The target is a probable glycine cleavage system H protein from the Asgard group.

Target sequence: MVKVQKDTELYDVPDDLLYVQFIGTVGHVWVRLENGKARVGITDYGQKQLKEIVYVEVPSTGSEVEMLVFEGENPKSKPIGTIESQKTSIELFSPISGKIEEINDEIEDNPSIINQDPYDDGWIALIDPSNLENEKEKLWTAEKYAQELENL

Starting nanobody (numbered sequentially along the chain): QVQLVESGGGLVQAGDSLRLSCAASGLTISAFPMGWFRQAPGREREFVASISGIRGRTYGTDSVKGRFAISRDNAKNTMYLQMNSLKPEDTAVYYCAAGGWGGEVEDYQYWGQGTQVTVSS

Computed backbone of the complex, before any changes:
């Protein structure tokens, strides 16, 4: 477990996960590789910045999604959903290209599970990757993600 | 390369309305949370309102609730603050900001230079 201290807050960054590049509020998505599939959710940093999550618009099962890439400061890829909290809302982007195989059914009725357990019960989607071997090389390690958080 | 430029400030009388604009370049405003902040002389910069998400959900501080309305035009890459029923207490420099997490000043990555709003009795 990598930990990042910022001011009075401590953020968990599991070292067995991969992370998509972020710019500002865009990104902050973790990936767990499971038998050739990719489980994804919001990082501890992301959910702590959002505060209490009250609504998540998730993609439908069977939807095609694209890995988040940037052109300059702006995301080039389309968002796959929306996360709304008491204080703000952000777009959810996929960390990997593929097809949505499963959505966490708990999210609709209990979106705050993302705040309580972002890396386990708070998972959002399971993706069947379309370009895994090339795209995983572009994902960050926990050390890289933690380093980029410290630069914020 | 990211620039935020406020306009629309000025001197008005209490009860008047103003519309502030924030033109963005180098940043697609629909992809990031956008906010208005204000700073009166001798006071700390404070949150006024924000707009975020593809659906443009808005948030605002209680002191301006019902009087100010934040909006955006994604095609023009411009955010607005409609200020109605202005009071002398609304006198401040108004700043637009982008890339933050709600109402926290320190979370915003990009800032404009500000536009002065002065409300006389």
């Amino acid at each position: 477990m990598v930990k990042v201290q910022k001011d009075t807050e401590l953020y968990d960054v599991p070292d067995d996960l991969l992370y998509v590049q972020f710019i500002g509020t865009v990104g902050h998505v973790w990936v767990r590789l499971e038998n050739g599939k990719a489980r994804v959710g919001i990082t501890d940093y992301g959910q702590k910045q959002l505060k209490e999550i009250v609504y998540v618009e998730v993609p439908s099962t069977g939807s095609e999604v694209e890995m988040l890439v940037f052109e300059g400061e702006n995301p080039k890829s389309k968002p796959i959903g929306t996360i709304e909290s008491q204080k703000t809302s952000i777009e959810l982007f996929s960390p990997i290209s593929g097809k949505i195989e499963e959505i966490n059914d708990e999210i609709e009725d209990n979106p705050s599970i993302i705040n309580q357990d972002p890396y386990d019960d708070g998972w959002i989607a399971l993706i069947d990757p379309s370009n895994l071997e090339n795209e995983k090389e572009k994902l960050w390690t926990a050390e890289k993600y933690a380093q980029e958080l410290e630069n914020l | 390369q990211v620039q935020l430029v406020e306009s629309g400030g000025g001197l008005v009388q209490a009860g008047d309305s103003l519309r502030l604009s924030c033109a963005a370049s180098g940043l697609t405003i629909s992809a990031f949370p956008m906010g208005w902040f204000r700073q009166a002389p001798g006071r700390e910069r404070e949150f006024v309102a924000s707009i975020s998400g593809i659906r443009g959900r808005t948030y605002g501080t209680d002191s301006v609730k019902g009087r100010f309305a934040i909006s955006r035009d994604n095609a023009k890459n411009t955010m607005y603050l409609q200020m109605n029923s202005l009071k002398p207490e609304d006198t401040a420099v108004y700043y637009c900001a982008a890339g933050g997490w709600g109402g926290e000043v320190e979370d915003y990555q990009y800032w404009g230079q500000g536009t002065q709003v002065t409300v006389s009795s």

All structures and binding effects below are predicted by computation, and none has been measured.

## Mutant 1: G26R/S52T

G26R/S52T ranks about the same as the starting design, which remains the parent sequence. In CDR1, Arg26 keeps the backbone hydrogen bond that glycine makes to target Asn74, and its side chain adds no contact. In CDR2, Thr52 still hydrogen bonds to target Ser89 and now packs against it, but loses serine's bond to Thr88, perhaps an even trade.

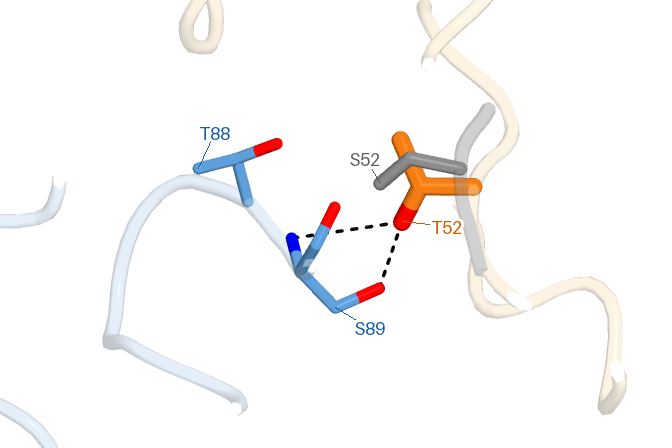
S52T beside target Thr88 and Ser89, with the old side chain gray, the new one orange and target residues blue. In every panel, a dashed line is a polar contact in that particular model; the text goes by what most predictions agree on, which may be fewer bonds.

## Mutant 2: T28N/W101T

T28N/W101T is predicted to bind far worse, and no reliable complex emerges. In the parent, Thr28 hydrogen bonds to target Asn74, while Trp101 in CDR3 lies against target Thr25, His28, Gln49, Leu50 and Ile90. Threonine is too small to cover that surface, making it the likelier culprit, though the two mutations are not separated.

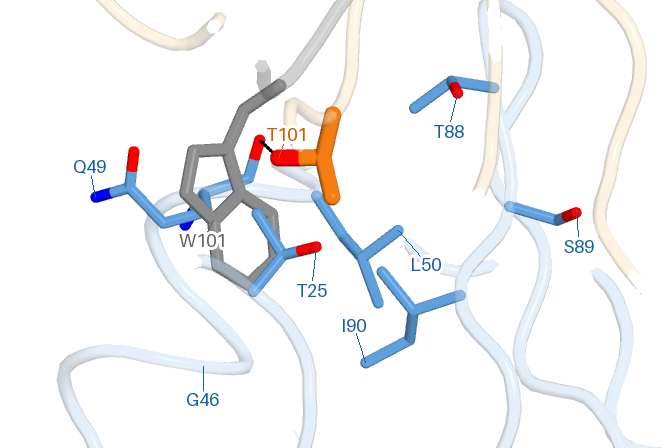
W101T with target Thr25, Gln49, Leu50 and Ile90.

## Mutant 3: A31V/D107E

A31V/D107E outperforms the parent in silico and becomes the new parent sequence. Val31 in CDR1 keeps alanine's contact with target Pro75 and offers more nonpolar surface. In CDR3, Asp107 only grazes target Gln49, whereas Glu107, one carbon longer, forms a salt bridge with target Lys87. Binder Gly53 also pairs backbone to backbone with target Ser89. Either mutation could account for the gain.

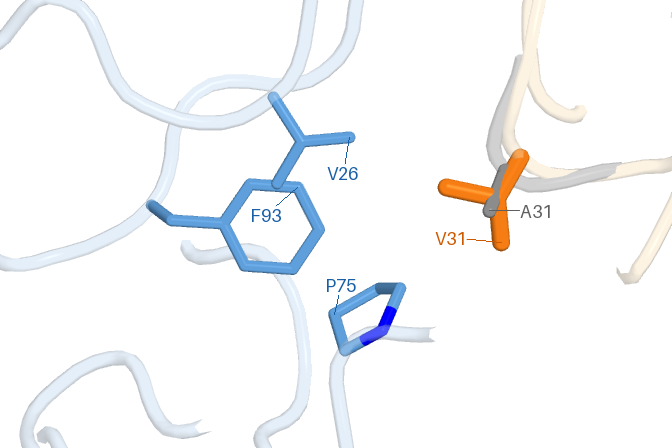
A31V near target Val26, Pro75 and Phe93.

## Mutant 4: F32Y/S52H

With F32Y/S52H the ranking is essentially unchanged, so the parent stays. Phe32 in CDR1 rests on target Val26 and Pro75. Tyrosine gives up Pro75, but touches Ile23 and adds hydrogen bonds to the target backbone at Ile23 and Glu73. His52 keeps serine's bonds to target Thr88 and Ser89, yet the neighboring Gly53 loses its backbone pairing. Gains and losses may cancel.

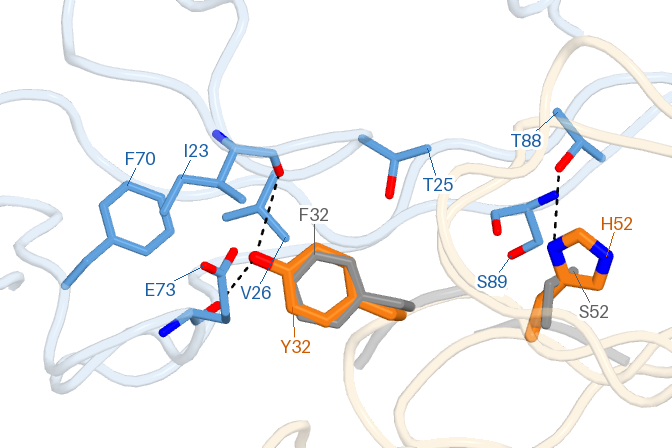
F32Y and S52H with target Ile23, Val26, Glu73, Thr88 and Ser89.

## Mutant 5: G102H/Y110A

G102H/Y110A is expected to be a much weaker binder. Of these CDR3 residues, Gly102 merely brushes target Lys87, and histidine there leans on target Lys51. Alanine cannot replace the hydrogen bond from Tyr110 to target Glu73. Binder Val2, Thr28 and Ser52 lose contacts too, suggesting a disturbance across the interface.

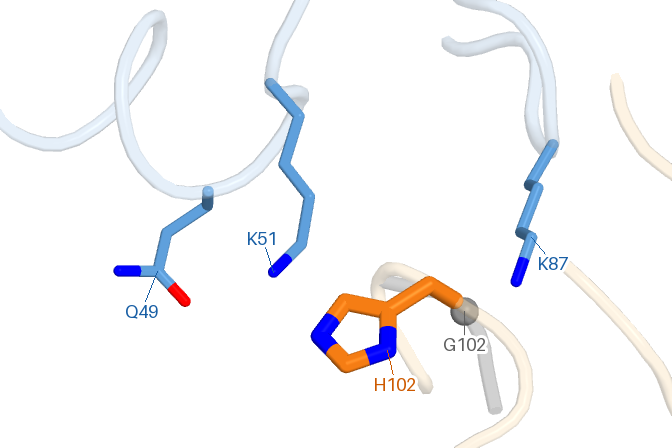
G102H near target Gln49, Lys51 and Lys87.

## Mutant 6: P33Y/G100I

P33Y/G100I ranks far worse and yields no trustworthy binding geometry. In the parent, Pro33 in CDR1 sits against target Thr25, and Gly100 in CDR3 lightly touches the same residue. There is probably no room for two bulky side chains here.

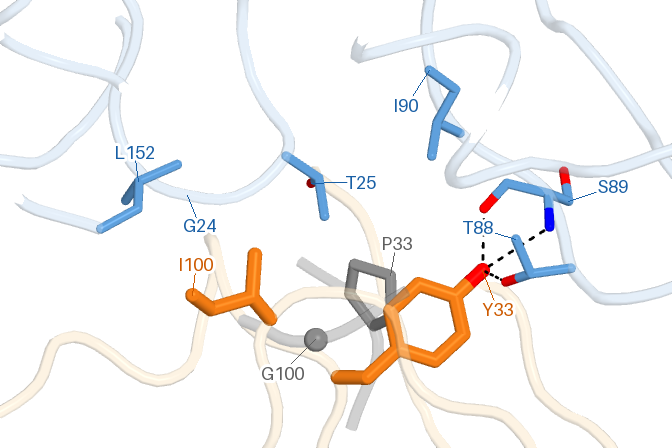
P33Y and G100I around target Gly24, Thr25 and Ile90.

## Mutant 7: S52N/R57H

In silico, S52N/R57H underperforms by a wide margin. Asn52 still bonds to target Thr88, but both it and Gly53 lack the parent's bonds to the Ser89 backbone. Further along CDR2, the salt bridge from Arg57 to target Glu84 becomes a hydrogen bond from histidine. Shorter and mostly uncharged, histidine is plausibly a poorer partner for a carboxylate.

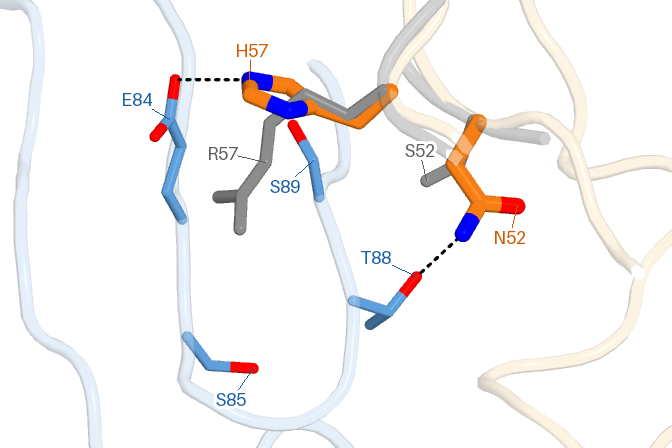
R57H and S52N with target Glu84, Thr88 and Ser89.

## Mutant 8: P33A/G102Y

P33A/G102Y is predicted to bind worse. Ala33 loses proline's contact with target Thr25. Tyr102 goes well beyond glycine, bonding to target Lys87 and packing on Lys87 and Thr88, but the Glu107 salt bridge to that lysine disappears, as does a bond from Thr28 to target Asn74. The new contacts seem to come at the expense of existing ones.

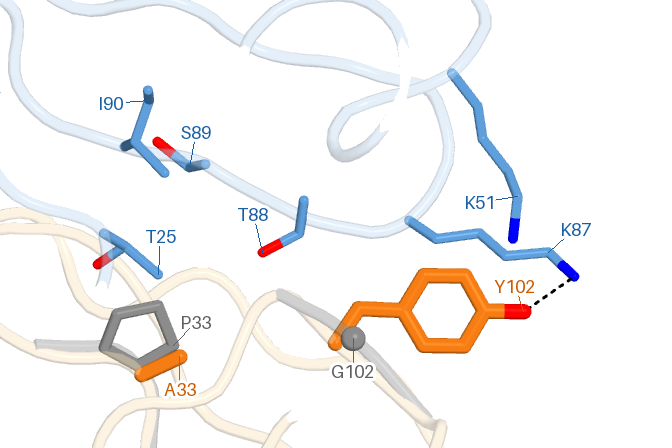
G102Y and P33A with target Thr25, Lys87 and Thr88.

## Mutant 9: P33R/I54V

P33R/I54V ranks far below the parent, with no dependable model of the complex. Ile54 in CDR2 normally packs on target Glu91 and bonds to it through the backbone, which valine could also do. Replacing compact Pro33 with a long, charged arginine against target Thr25 looks more disruptive, although that is an inference.

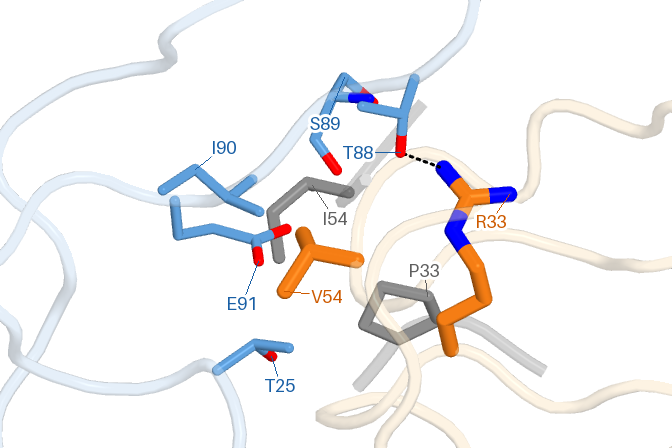
P33R and I54V with target Thr25, Ile90 and Glu91.

## Mutant 10: F32Y/S52A

F32Y/S52A is expected to be a stronger binder and takes over as the parent sequence. Tyr32 again bonds to the target backbone at Ile23 and Glu73 while resting on Val26. Ala52 gives up serine's hydrogen bonds and simply packs on target Ser89, and the Gly53 backbone pairing goes too.

Mutant 4 differs only at position 52, so alongside Tyr32, alanine does better than histidine. A compact fit may matter more here than hydrogen bonding.

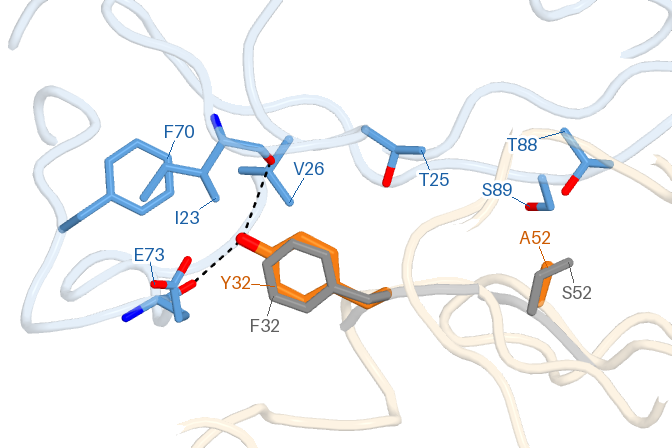
F32Y and S52A with target Ile23, Val26, Glu73, Thr88 and Ser89.

## Mutant 11: R55W/G102L

Predicted binding is far worse for R55W/G102L. In the parent's CDR2, Arg55 lies against target Tyr55 and forms a salt bridge with target Glu84, while tryptophan finds no lasting contact. Leu102 reaches target Lys51 and Thr88, but binder Val31, Ala52 and Arg57 all lose packing. The missing charge, crowding at position 102, or both may be responsible.

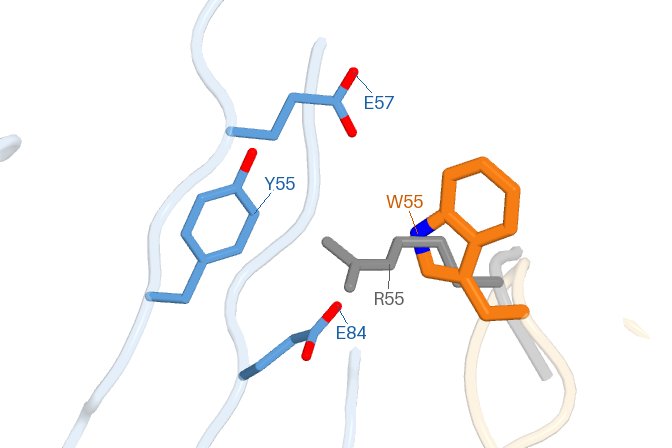
R55W near target Tyr55, Glu57 and Glu84.

## Mutant 12: G53K/R55S

G53K/R55S underperforms heavily in silico and cannot be placed on the target with confidence. Gly53 only skims target Ser89 and Glu91, and lysine may not fit beside that strand despite the nearby negative charge. Serine at 55 lacks the length and charge to replace arginine's salt bridge with target Glu84.

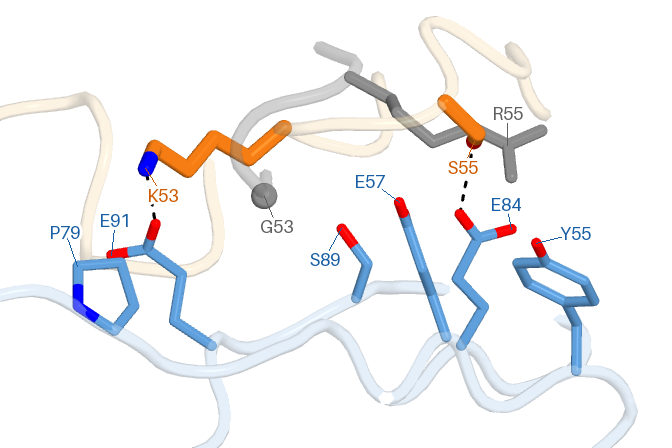
R55S and G53K with target Tyr55, Glu84, Ser89 and Glu91.

## Mutant 13: V31P/E107Q

V31P/E107Q is predicted to bind much worse. Val31 touches target Pro75 and Phe93 in this parent, and proline retains only Pro75. Gln107 has glutamate's length without its charge, and trades the salt bridge with target Lys87 for a faint touch on Gln49. Binder Tyr32 also loses its bond to target Ile23, and Trp101 its contact with Tyr45. Both positions from mutant 3 change together again, so their contributions remain unresolved.

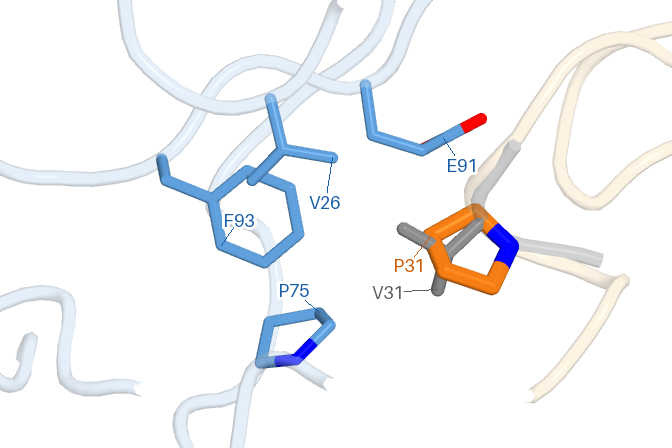
V31P near target Val26, Pro75 and Phe93.

## Mutant 14: G26R/G103F

G26R/G103F ranks better and is carried forward as the parent sequence. Arg26, like glycine, hardly engages target Glu73 and Asn74. In CDR3, Gly103 has no consistent contact, whereas Phe103 packs on target Lys87, whose long aliphatic chain suits an aromatic ring. Binder Tyr59 also gains a bond to the backbone of target Ser85. The contacts point toward Phe103, but it is never tested alone.

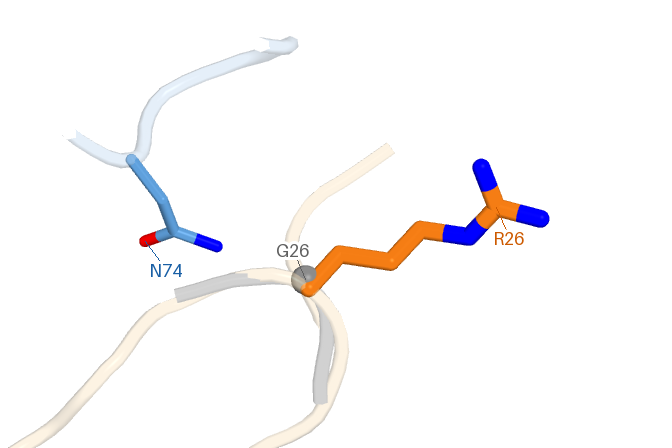
G26R near target Asn74.

## Mutant 15: R26G/W101F

R26G/W101F is expected to be a weaker binder. Restoring Gly26 leaves the marginal contacts with target Glu73 and Asn74 as they are. Phe101 keeps target Thr25, Gln49, Leu50 and Ile90, but misses His28 and Tyr45, which tryptophan's larger ring system reaches. Incomplete filling of this site is the likely cost.

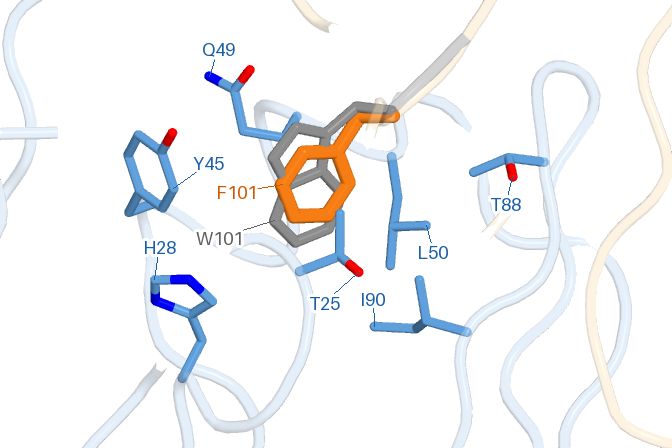
W101F among target Thr25, His28, Tyr45, Gln49, Leu50 and Ile90.

## Mutant 16: Y32H/W101F

Y32H/W101F ranks worse than the parent. The shorter His32 keeps the bond to the backbone of target Glu73 and adds one to Asn74, but loses tyrosine's contacts with Ile23 and Val26. Phe101 again misses target His28 and Tyr45. Its presence in both weaker mutants supports a preference for tryptophan without proving it.

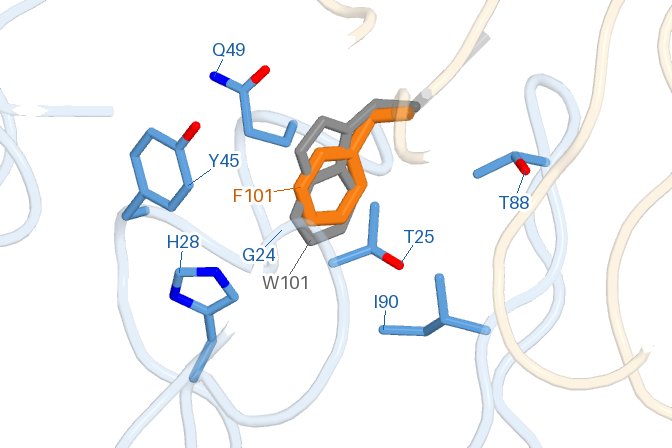
W101F with target Thr25, His28, Tyr45, Gln49 and Ile90.

## What the predictions favor

The best design is mutant 14, which carries G26R/A31V/F32Y/S52A/G103F/D107E. It ranks far better than the starting nanobody, and its interface is predicted with confidence.

Final sequence: QVQLVESGGGLVQAGDSLRLSCAASRLTISVYPMGWFRQAPGREREFVASIAGIRGRTYGTDSVKGRFAISRDNAKNTMYLQMNSLKPEDTAVYYCAAGGWGFEVEEYQYWGQGTQVTVSS

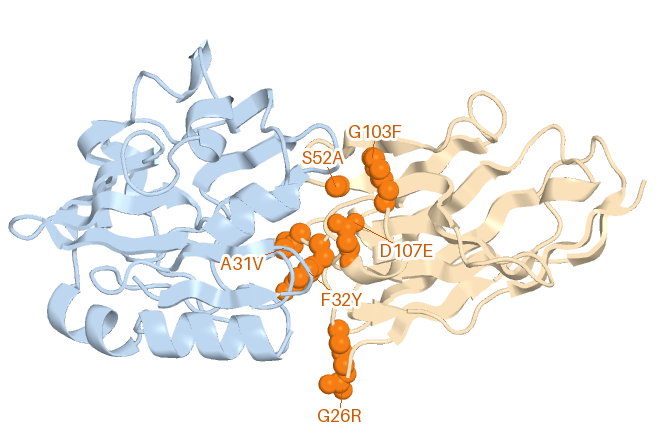
The final complex, with the target pale blue, the binder pale orange and side chains that differ from the start as orange spheres.

The predictions favor a large aromatic at binder position 101, with tryptophan spanning target Thr25, His28, Tyr45, Gln49, Leu50 and Ile90. In CDR1, they favor nonpolar Val31 against target Pro75 and Phe93, Tyr32 reaching the target backbone at Ile23 and Glu73, and Thr28 bonding to Asn74.

Charge pairing is favored at two sites. Binder Arg55 and Arg57 meet target Glu84, while binder Glu107 meets target Lys87, which also packs against Phe103 and Tyr59. Along the target strand from Ser89 to Glu91, the preferred arrangement is a small Ala52 and Gly53, followed by Ile54 bonding through its backbone.

Since all mutations come in pairs, the cautions are tentative: avoid replacing Pro33, adding bulk at Gly53, Gly100 or Gly102, shrinking Trp101, stripping the Tyr110 side chain, or removing the charges at binder positions 55, 57 and 107.